The target is a cyclic nucleotide-binding domain-containing protein from Burkholderiales. Its site is a largely helical surface, where leucines and alanines are bordered by charged residues and loops.

Target sequence: MPLFRRPPASRASPTLRDWTPRIVDVLLRMPAWLRLGKTEARILAGYMDIQFVPAGIVFIRQDDPTHADGMMLLLDGEVSVEKSANQQADSLVVSIAQPGALLGEMGILNDAPRSASCVAYTDVVLALLTREALERLVSEFPPVAAKLALGIASRLAERLRSTSSKLSTLSQVTAAMHPTLDASTLAGGLKRNKARRQ

The binder is an 87-residue minibinder that meets this surface with two helices.

Starting design: RRRRRRRRDDDDDDDDDEDEFMEREFHEIFRKMDKMLEKDRKLLEKLEKDDDDSPETREQYEKVERPYERILKVRKFLQRLFRAQFA

Backbone model:
């Protein structure tokens, strides 16, 4: 089990709360790409486990080879999303995620390594959907699983389209700044040839 | 024709509308993902044809291949769900 698993309800009052209404509320406020009705949101919430993460704790690690943790829905608190160019280099804060954010959703469908680290910026409350729970949802409530998977896939496609556009722009800028790195510049001239004014 | 009559005691229309909506959503995401896969596939084929084993070409190849494989896995997962729902 992930280190984020809460102990049994032996802790004080926060561990005794029913978080299902909060999960449903957050799910119903999701962007239009996740079109769940109230009943469907309650069903999905029943497959999620509540995780409490104290401020400062890293609960998703970039490039972690394990994928058993699944997808997390931020119910309360703020999360620092951080990336580094390599595993040991300086990390940069990419964003501060707010309640309603999905974390780790990119890998639940495709087993990809985590693309960023997530650090609790404040104390946070998460709803965890494991890969195993997703497969149970697929088996037991296929229409709900389909809506969730379509929503995640739409986010994935949009992020990859956005990233691909940025990488293409950076490649064009890099080629313009370093023409000797572009093998075609040896035959066609500098960063831009005769077509740059068209 | 934009007639707005809903009979609340006929749930069959609501189920059919949701099924049609969901099927359309699958088709739309398939179209988007298949376009992305085709673009990346062509780029990978071009990089393979260049006969350039330089570290820079290998790095560029991997930067395209990783997203390609990730999209492909999601596409296959969605196909499985589509068949379970509509086959």
């Amino acid at each position: 089990m992930p280190l984020f698993r809460r102990p049994p309800a032996s802790r004080a009052s926060p561990t005794l709360r029913d978080w299902t209404p909060r999960i449903v509320d957050v799910l119903l406020r999701m962007p239009a790409w996740l079109r769940l009705g109230k009943t469907e949101a309650r069903i999905l919430a029943g497959y999620m486990d509540i995780q409490f993460v104290p401020a400062g704790i890293v609960f998703i690690r970039q490039d972690d080879p394990t994928h058993a943790d699944g997808m997390m829905l931020l119910l309360d608190g703020e999360v620092s999303v951080e990336k580094s160019a390599n595993q040991q280099a300086d990390s940069l804060v990419v964003s501060i995620a707010q309640p309603g954010a999905l974390l780790g959703e990119m890998g639940i469908l495709n087993d990809a390594p985590r693309s960023a680290s997530c650090v609790a910026y404040t104390d946070v409350v998460l709803a965890l959907l494991t890969r195993e729970a997703l497969e149970r949802l697929v088996s037991e409530f296929p229409p709900v699983a389909a809506k969730l998977a379509l929503g995640i896939a739409s986010r994935l496609a949009e992020r990859l389209r956005s990233t691909s556009s940025k990488l293409s722009t950076l490649s064009q800028v890099t080629a313009a700044m370093h023409p000797t790195l572009d093998a075609s510049t040896l035959a066609g001239g500098l960063k831009r040839n005769k077509a740059r004014r068209q | 024709r934009r007639r707005r009559r809903r009979r609340r005691d006929d749930d069959d229309d609501d189920d059919d509308d949701e099924d049609e909506f969901m099927e359309r959503e699958f088709h739309e995401i398939f179209r988007k993902m298949d376009k992305m896969l085709e673009k990346d596939r062509k780029l990978l084929e071009k990089l393979e044809k260049d006969d350039d084993d330089s570290p820079e070409t290998r790095e560029q190849y991997e930067k395209v291949e990783r997203p390609y494989e990730r999209i492909l896995k999601v596409r296959k997962f969605l196909q499985r769900l589509f068949r379970a729902q509509f086959a």

All structures and outcomes here come from comparing computer-predicted interfaces, and none is measured.

## Mutant 1

Binder Met22 rests against target Ala146, Lys147 and Leu150, while binder Gln85 grazes Pro142, Pro143 and Ala146. Are M22S and Q85E worth making?

Probably not; predicted binding falls sharply, and the binder cannot be placed reliably. Serine may leave a hydrophobic gap, though either mutation could be responsible.

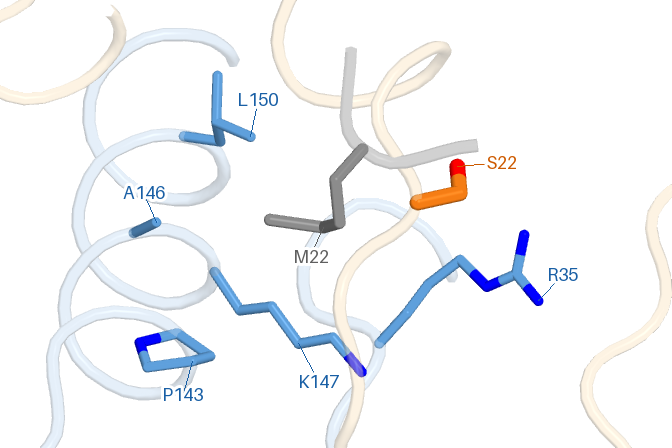
M22S, overlaid on the earlier pose near target Ala146, Lys147 and Leu150, with the old side chain gray, the new one orange and the target blue. The close-ups each come from a single predicted structure, whose polar contacts are dashed; some don't hold up in repeat predictions, and the text doesn't count them.

## Mutant 2

M22F changes the same methionine, and M36V replaces one lying against target Ala157 and Leu160. Would skipping this pair mean missing a better binder?

No, modelled binding declines steeply, leaving no dependable pose. Rigid phenylalanine and short valine may both fit less well than flexible methionine.

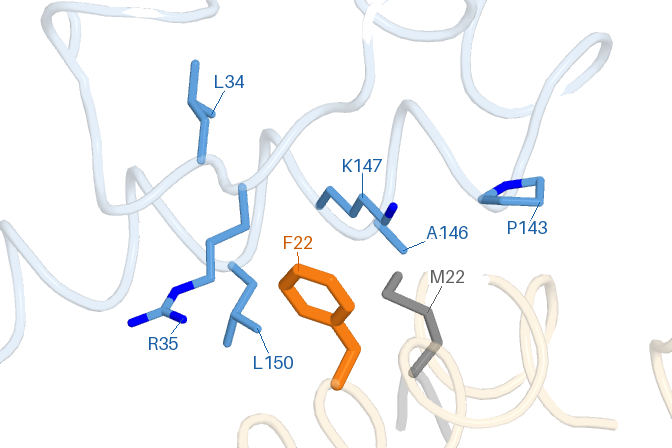
M22F beside target Ala146, Lys147 and Leu150.

## Mutant 3

Binder Phe26 covers target Ala146 and Leu150. Does F26L reduce affinity?

Yes, predicted affinity drops greatly, and the binder's position becomes uncertain. Leucine is hydrophobic too, so the ring's size or shape probably matters.

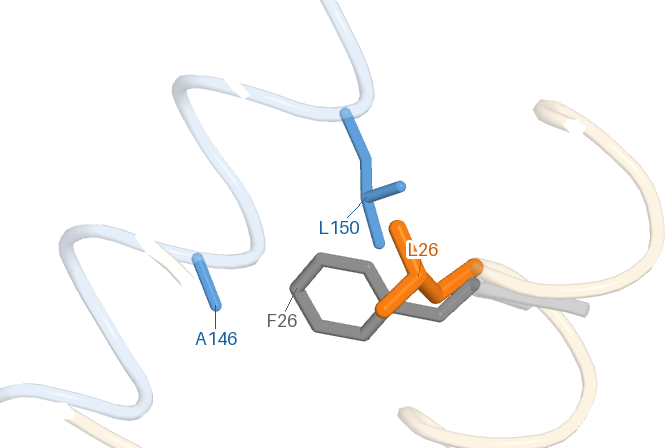
F26L beside target Ala146 and Leu150.

## Mutant 4

Binder Arg70 touches target Asn110 and Ala112, with a backbone hydrogen bond to Asn110. In which direction does R70F push binding?

Far downward in the prediction, with no trustworthy pose. A bulky, nonpolar ring may suit this partly polar loop poorly.

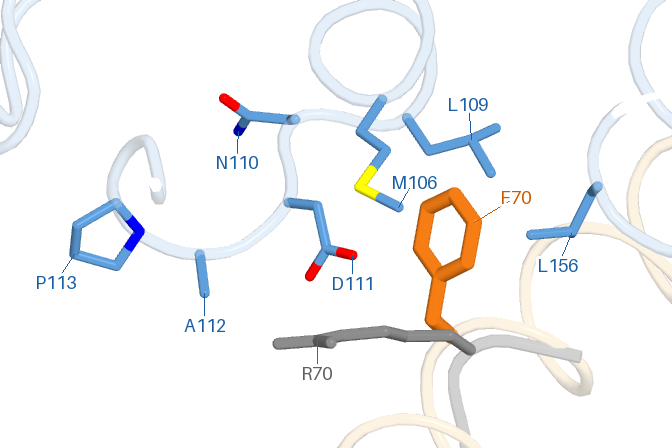
R70F near target Asn110 and Ala112.

## Mutant 5

Binder Glu18 forms a salt bridge with target Lys147, despite the like charge of nearby Glu40, and binder Lys73 leans on Asn110. Is E18L with K73D worthwhile?

Probably not; a large loss is predicted, and the docking is unclear. Leucine cannot keep the salt bridge, and aspartate shortens the side chain and reverses its charge. Either could matter.

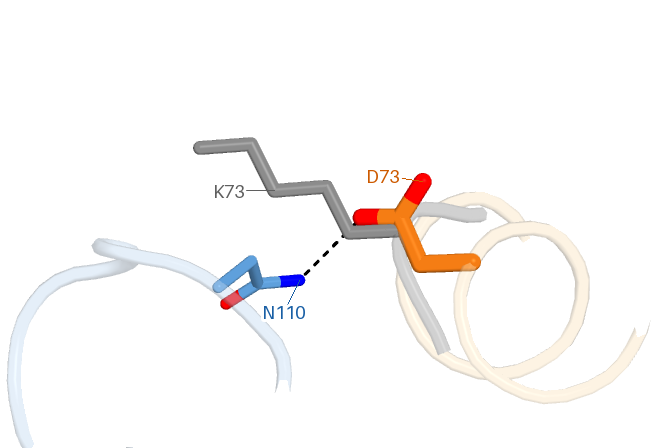
K73D beside target Asn110.

## Mutant 6

F26I again replaces the ring over target Ala146 and Leu150. Would dropping it from the panel forfeit a gain?

No, it is predicted to bind much more weakly, without a convincing pose. Like leucine, isoleucine seems unable to stand in for the broad ring.

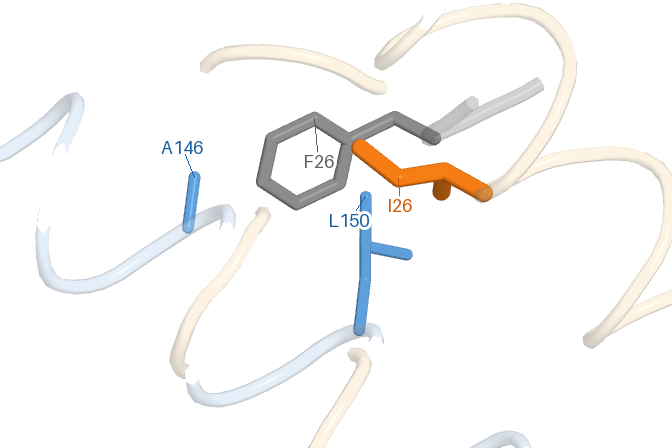
F26I beside target Ala146 and Leu150.

## Mutant 7

Binder Ile29 contacts target Ala153, and binder Leu81 contacts Val138. Do I29F and L81P lower affinity?

Yes, computed affinity falls a long way, and no reliable complex emerges. Proline likely disrupts the second helix, although crowding by phenylalanine could contribute.

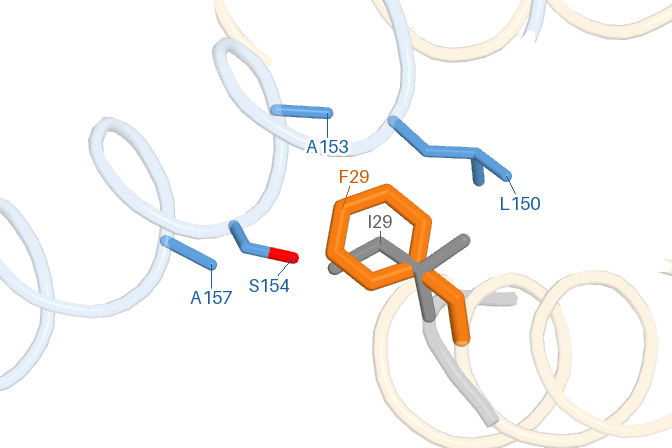
I29F, overlaid on the earlier pose near target Leu150 and Ala153.

## Mutant 8

Binder Phe21 lies along target Arg35, and binder Leu78 sits against Ala149, Leu150 and Ala153. Which way do F21H and L78F move binding?

Steeply downward, as modelled, with the pose in doubt. Histidine offers less hydrophobic surface and phenylalanine needs more room, but this pair cannot separate those effects.

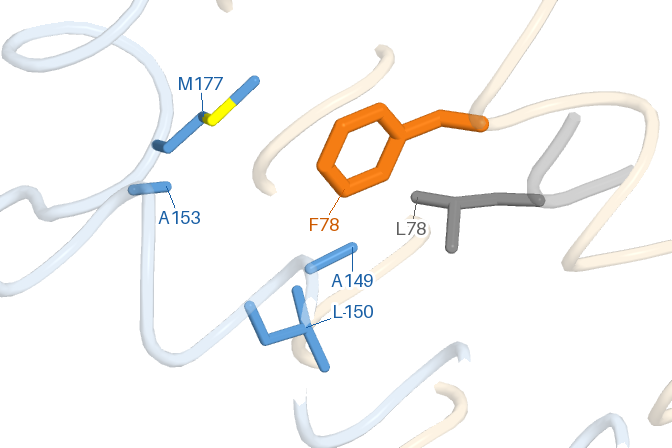
L78F beside target Ala149, Leu150 and Ala153.

## Mutant 9

I29S replaces the isoleucine on target Ala153, and Q85R the glutamine skimming Pro142, Pro143 and Ala146. Are they worth it?

Probably not; binding is predicted to fall. The binder shifts, with Ser29 only brushing Leu150 and Ala153 and Arg85 settling against Pro143. Binder Pro67 gains Leu160, while Arg70 loses Ala112. Thinner packing at position 29 may outweigh the additions.

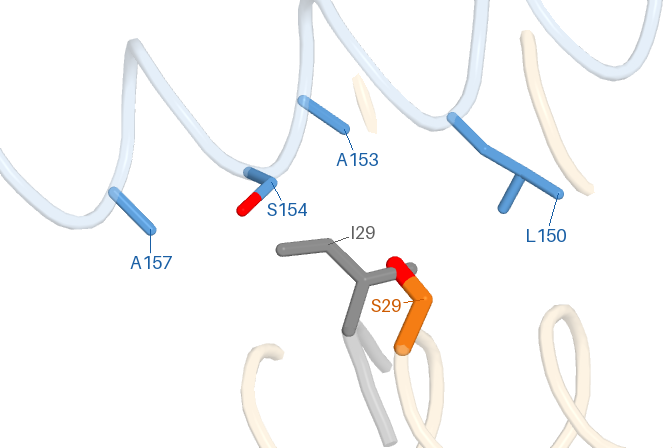
I29S beside target Leu150 and Ala153.

## Mutant 10

Binder Ala84 has no lasting contact with the target. Would leaving out A84I mean missing a better binder?

Yes, keep it; it is predicted to bind better than the start and becomes the best design so far. The pose shifts and Ile84 reaches target Pro142, probably extending the hydrophobic interface at its edge.

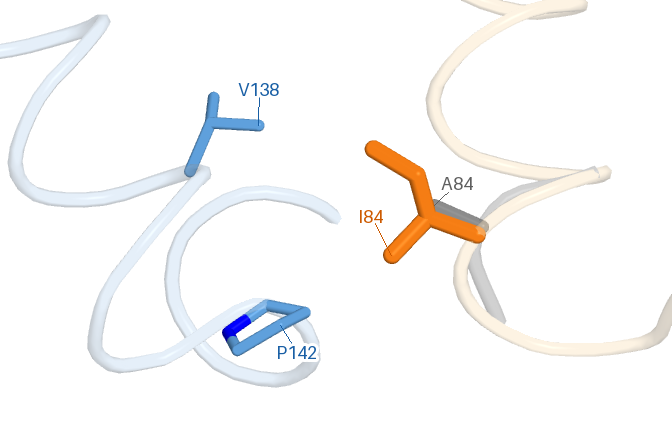
A84I near target Val138 and Pro142.

## Mutant 11

In the design carrying A84I, binder Pro67 makes no consistent target contact. Does P67L reduce affinity?

No, predicted affinity increases, and the best design so far now carries both mutations. Leu67 nestles against target Arg159, Leu160 and Thr163. Binder Leu43 and Val64 also reach Leu167, and Gln60 reaches Leu170. Leucine likely supplies packing while letting the helix form more regularly.

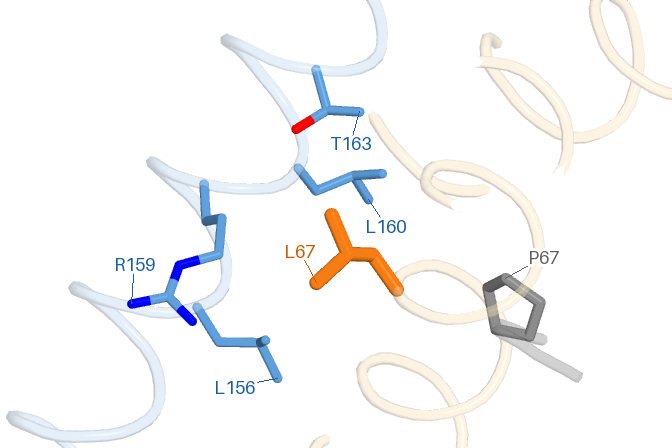
P67L beside target Arg159, Leu160 and Thr163.

## Mutant 12

Binder Arg70 now touches target Asn110 and Ala112 and hydrogen-bonds to the Pro113 backbone, while binder Arg80 forms a salt bridge with Glu135. Where do R70W and R80H push binding?

Far downward by prediction, relative to the best design so far. Trp70 meets Met106 instead of its former partners, and His80 keeps no regular contact. The lost salt bridge and the bulky ring are both plausible causes.

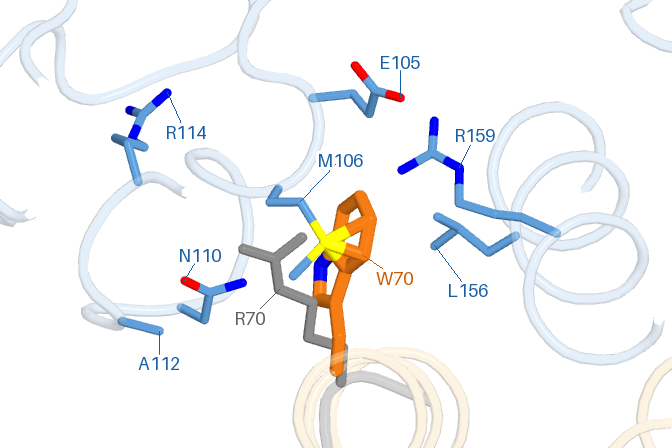
R70W near target Met106, Asn110 and Ala112.

## Mutant 13

Binder Lys63 touches target Thr163 and sits near the like-charged Lys83, while Arg70 still holds the Asn110 loop. Is K63E with R70S worth making?

Probably, yes. A gain is predicted, and both mutations join the best design so far. Glu63 keeps Thr163 and forms salt bridges with Lys83 and Arg159. Ser70 touches Met106 and hydrogen-bonds to Asn110.

Elsewhere, binder Glu59 pairs with Lys83 and Leu67 gains Met106. However, binder Arg66 nears Lys83, Val74 loses Leu156 and Leu78 loses Ala153. Turning repulsion into attraction probably helps, and a small polar residue may suit the loop, but neither mutation is tested alone.

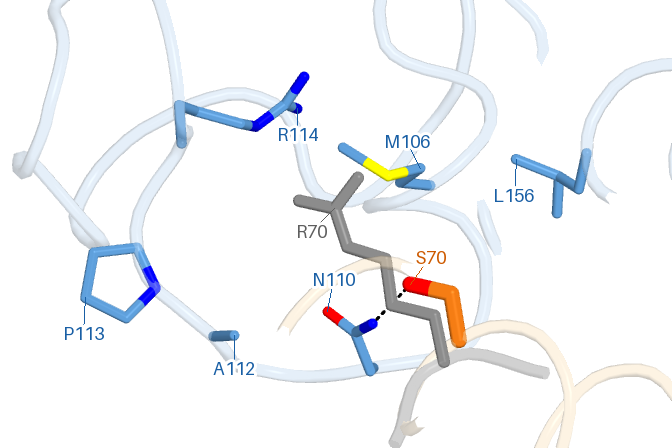
R70S near target Met106 and Asn110.

## Mutant 14

Binder Phe21 still lies along target Arg35, and Leu78 against Ala149 and Leu150. Would discarding F21Y with L78N lose a better binder?

No, modelled binding falls well below that of the best design so far. Tyr21 hydrogen-bonds to Arg35, and Asn78 to the Ala149 backbone, but position 78 loses Leu150. Binder Glu25, Met33 and Val74 pick up Leu150, Ala153 and Leu156, respectively. These additions may not repay placing polar asparagine in a hydrophobic patch, though tyrosine's share is unknown.

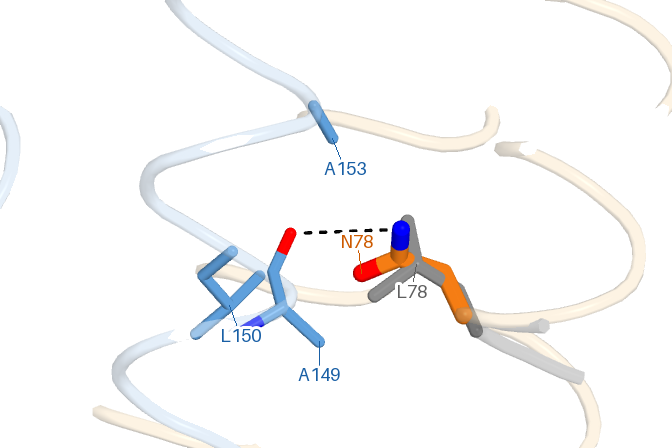
L78N beside target Ala149 and Leu150.

## Mutant 15

Does L78F alone, replacing the binder leucine on target Ala149 and Leu150, reduce affinity?

Yes, predicted affinity plunges against the best design so far, and no credible pose remains. Together with the asparagine mutant, this suggests a snug hydrophobic space suited to leucine.

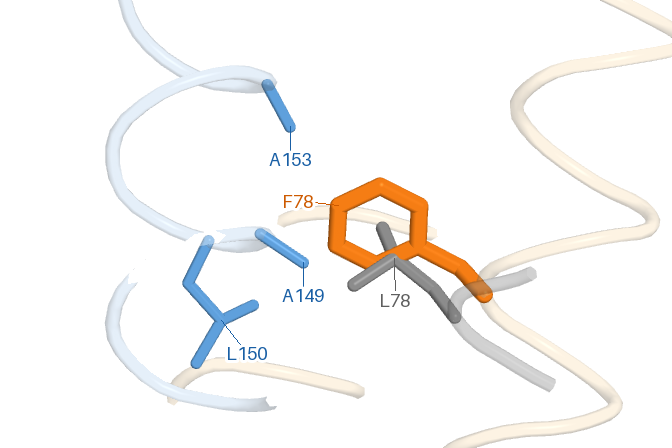
L78F near target Ala149, Leu150 and Ala153.

## What does this target want?

The overall best is mutant 13, carrying K63E, P67L, R70S and A84I. Its interface is confidently modelled, and it is predicted to bind far better than the start.

Final design: RRRRRRRRDDDDDDDDDEDEFMEREFHEIFRKMDKMLEKDRKLLEKLEKDDDDSPETREQYEEVERLYESILKVRKFLQRLFRIQFA

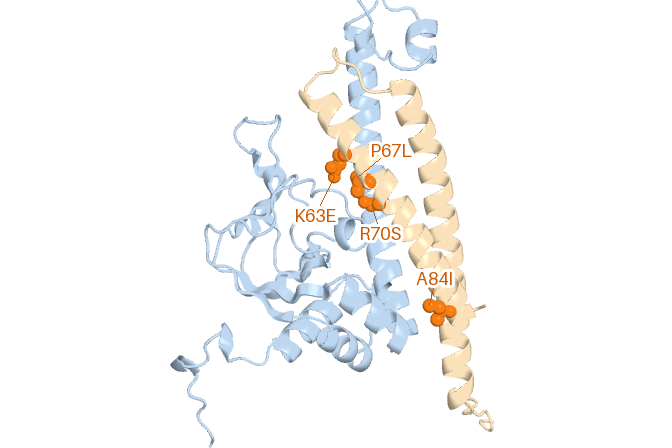
The whole final complex, with the target pale blue, the binder pale orange and the changed side chains as orange spheres.

The predictions favor a closely fitted hydrophobic core over target Ala146, Ala149, Leu150 and Ala153. The evidence is clearest for a phenylalanine ring at binder position 26 and a leucine at 78. Phe21, Met22, Ile29, Met36 and Leu81 also appear worth keeping, although they are changed only in pairs. Extending the core is favored too, with Leu67 against target Leu160 and Ile84 against Pro142.

Around the core, the predictions favor complementary charges: binder Glu63 facing target Lys83 and Arg159, Glu18 facing Lys147, and Arg80 facing Glu135. Serine suits position 70 by the Asn110 loop, at least alongside Glu63.

They disfavor aromatic rings at 70 or 78, leucine or isoleucine at 26, and, less certainly, polar residues in the core or proline within the second helix.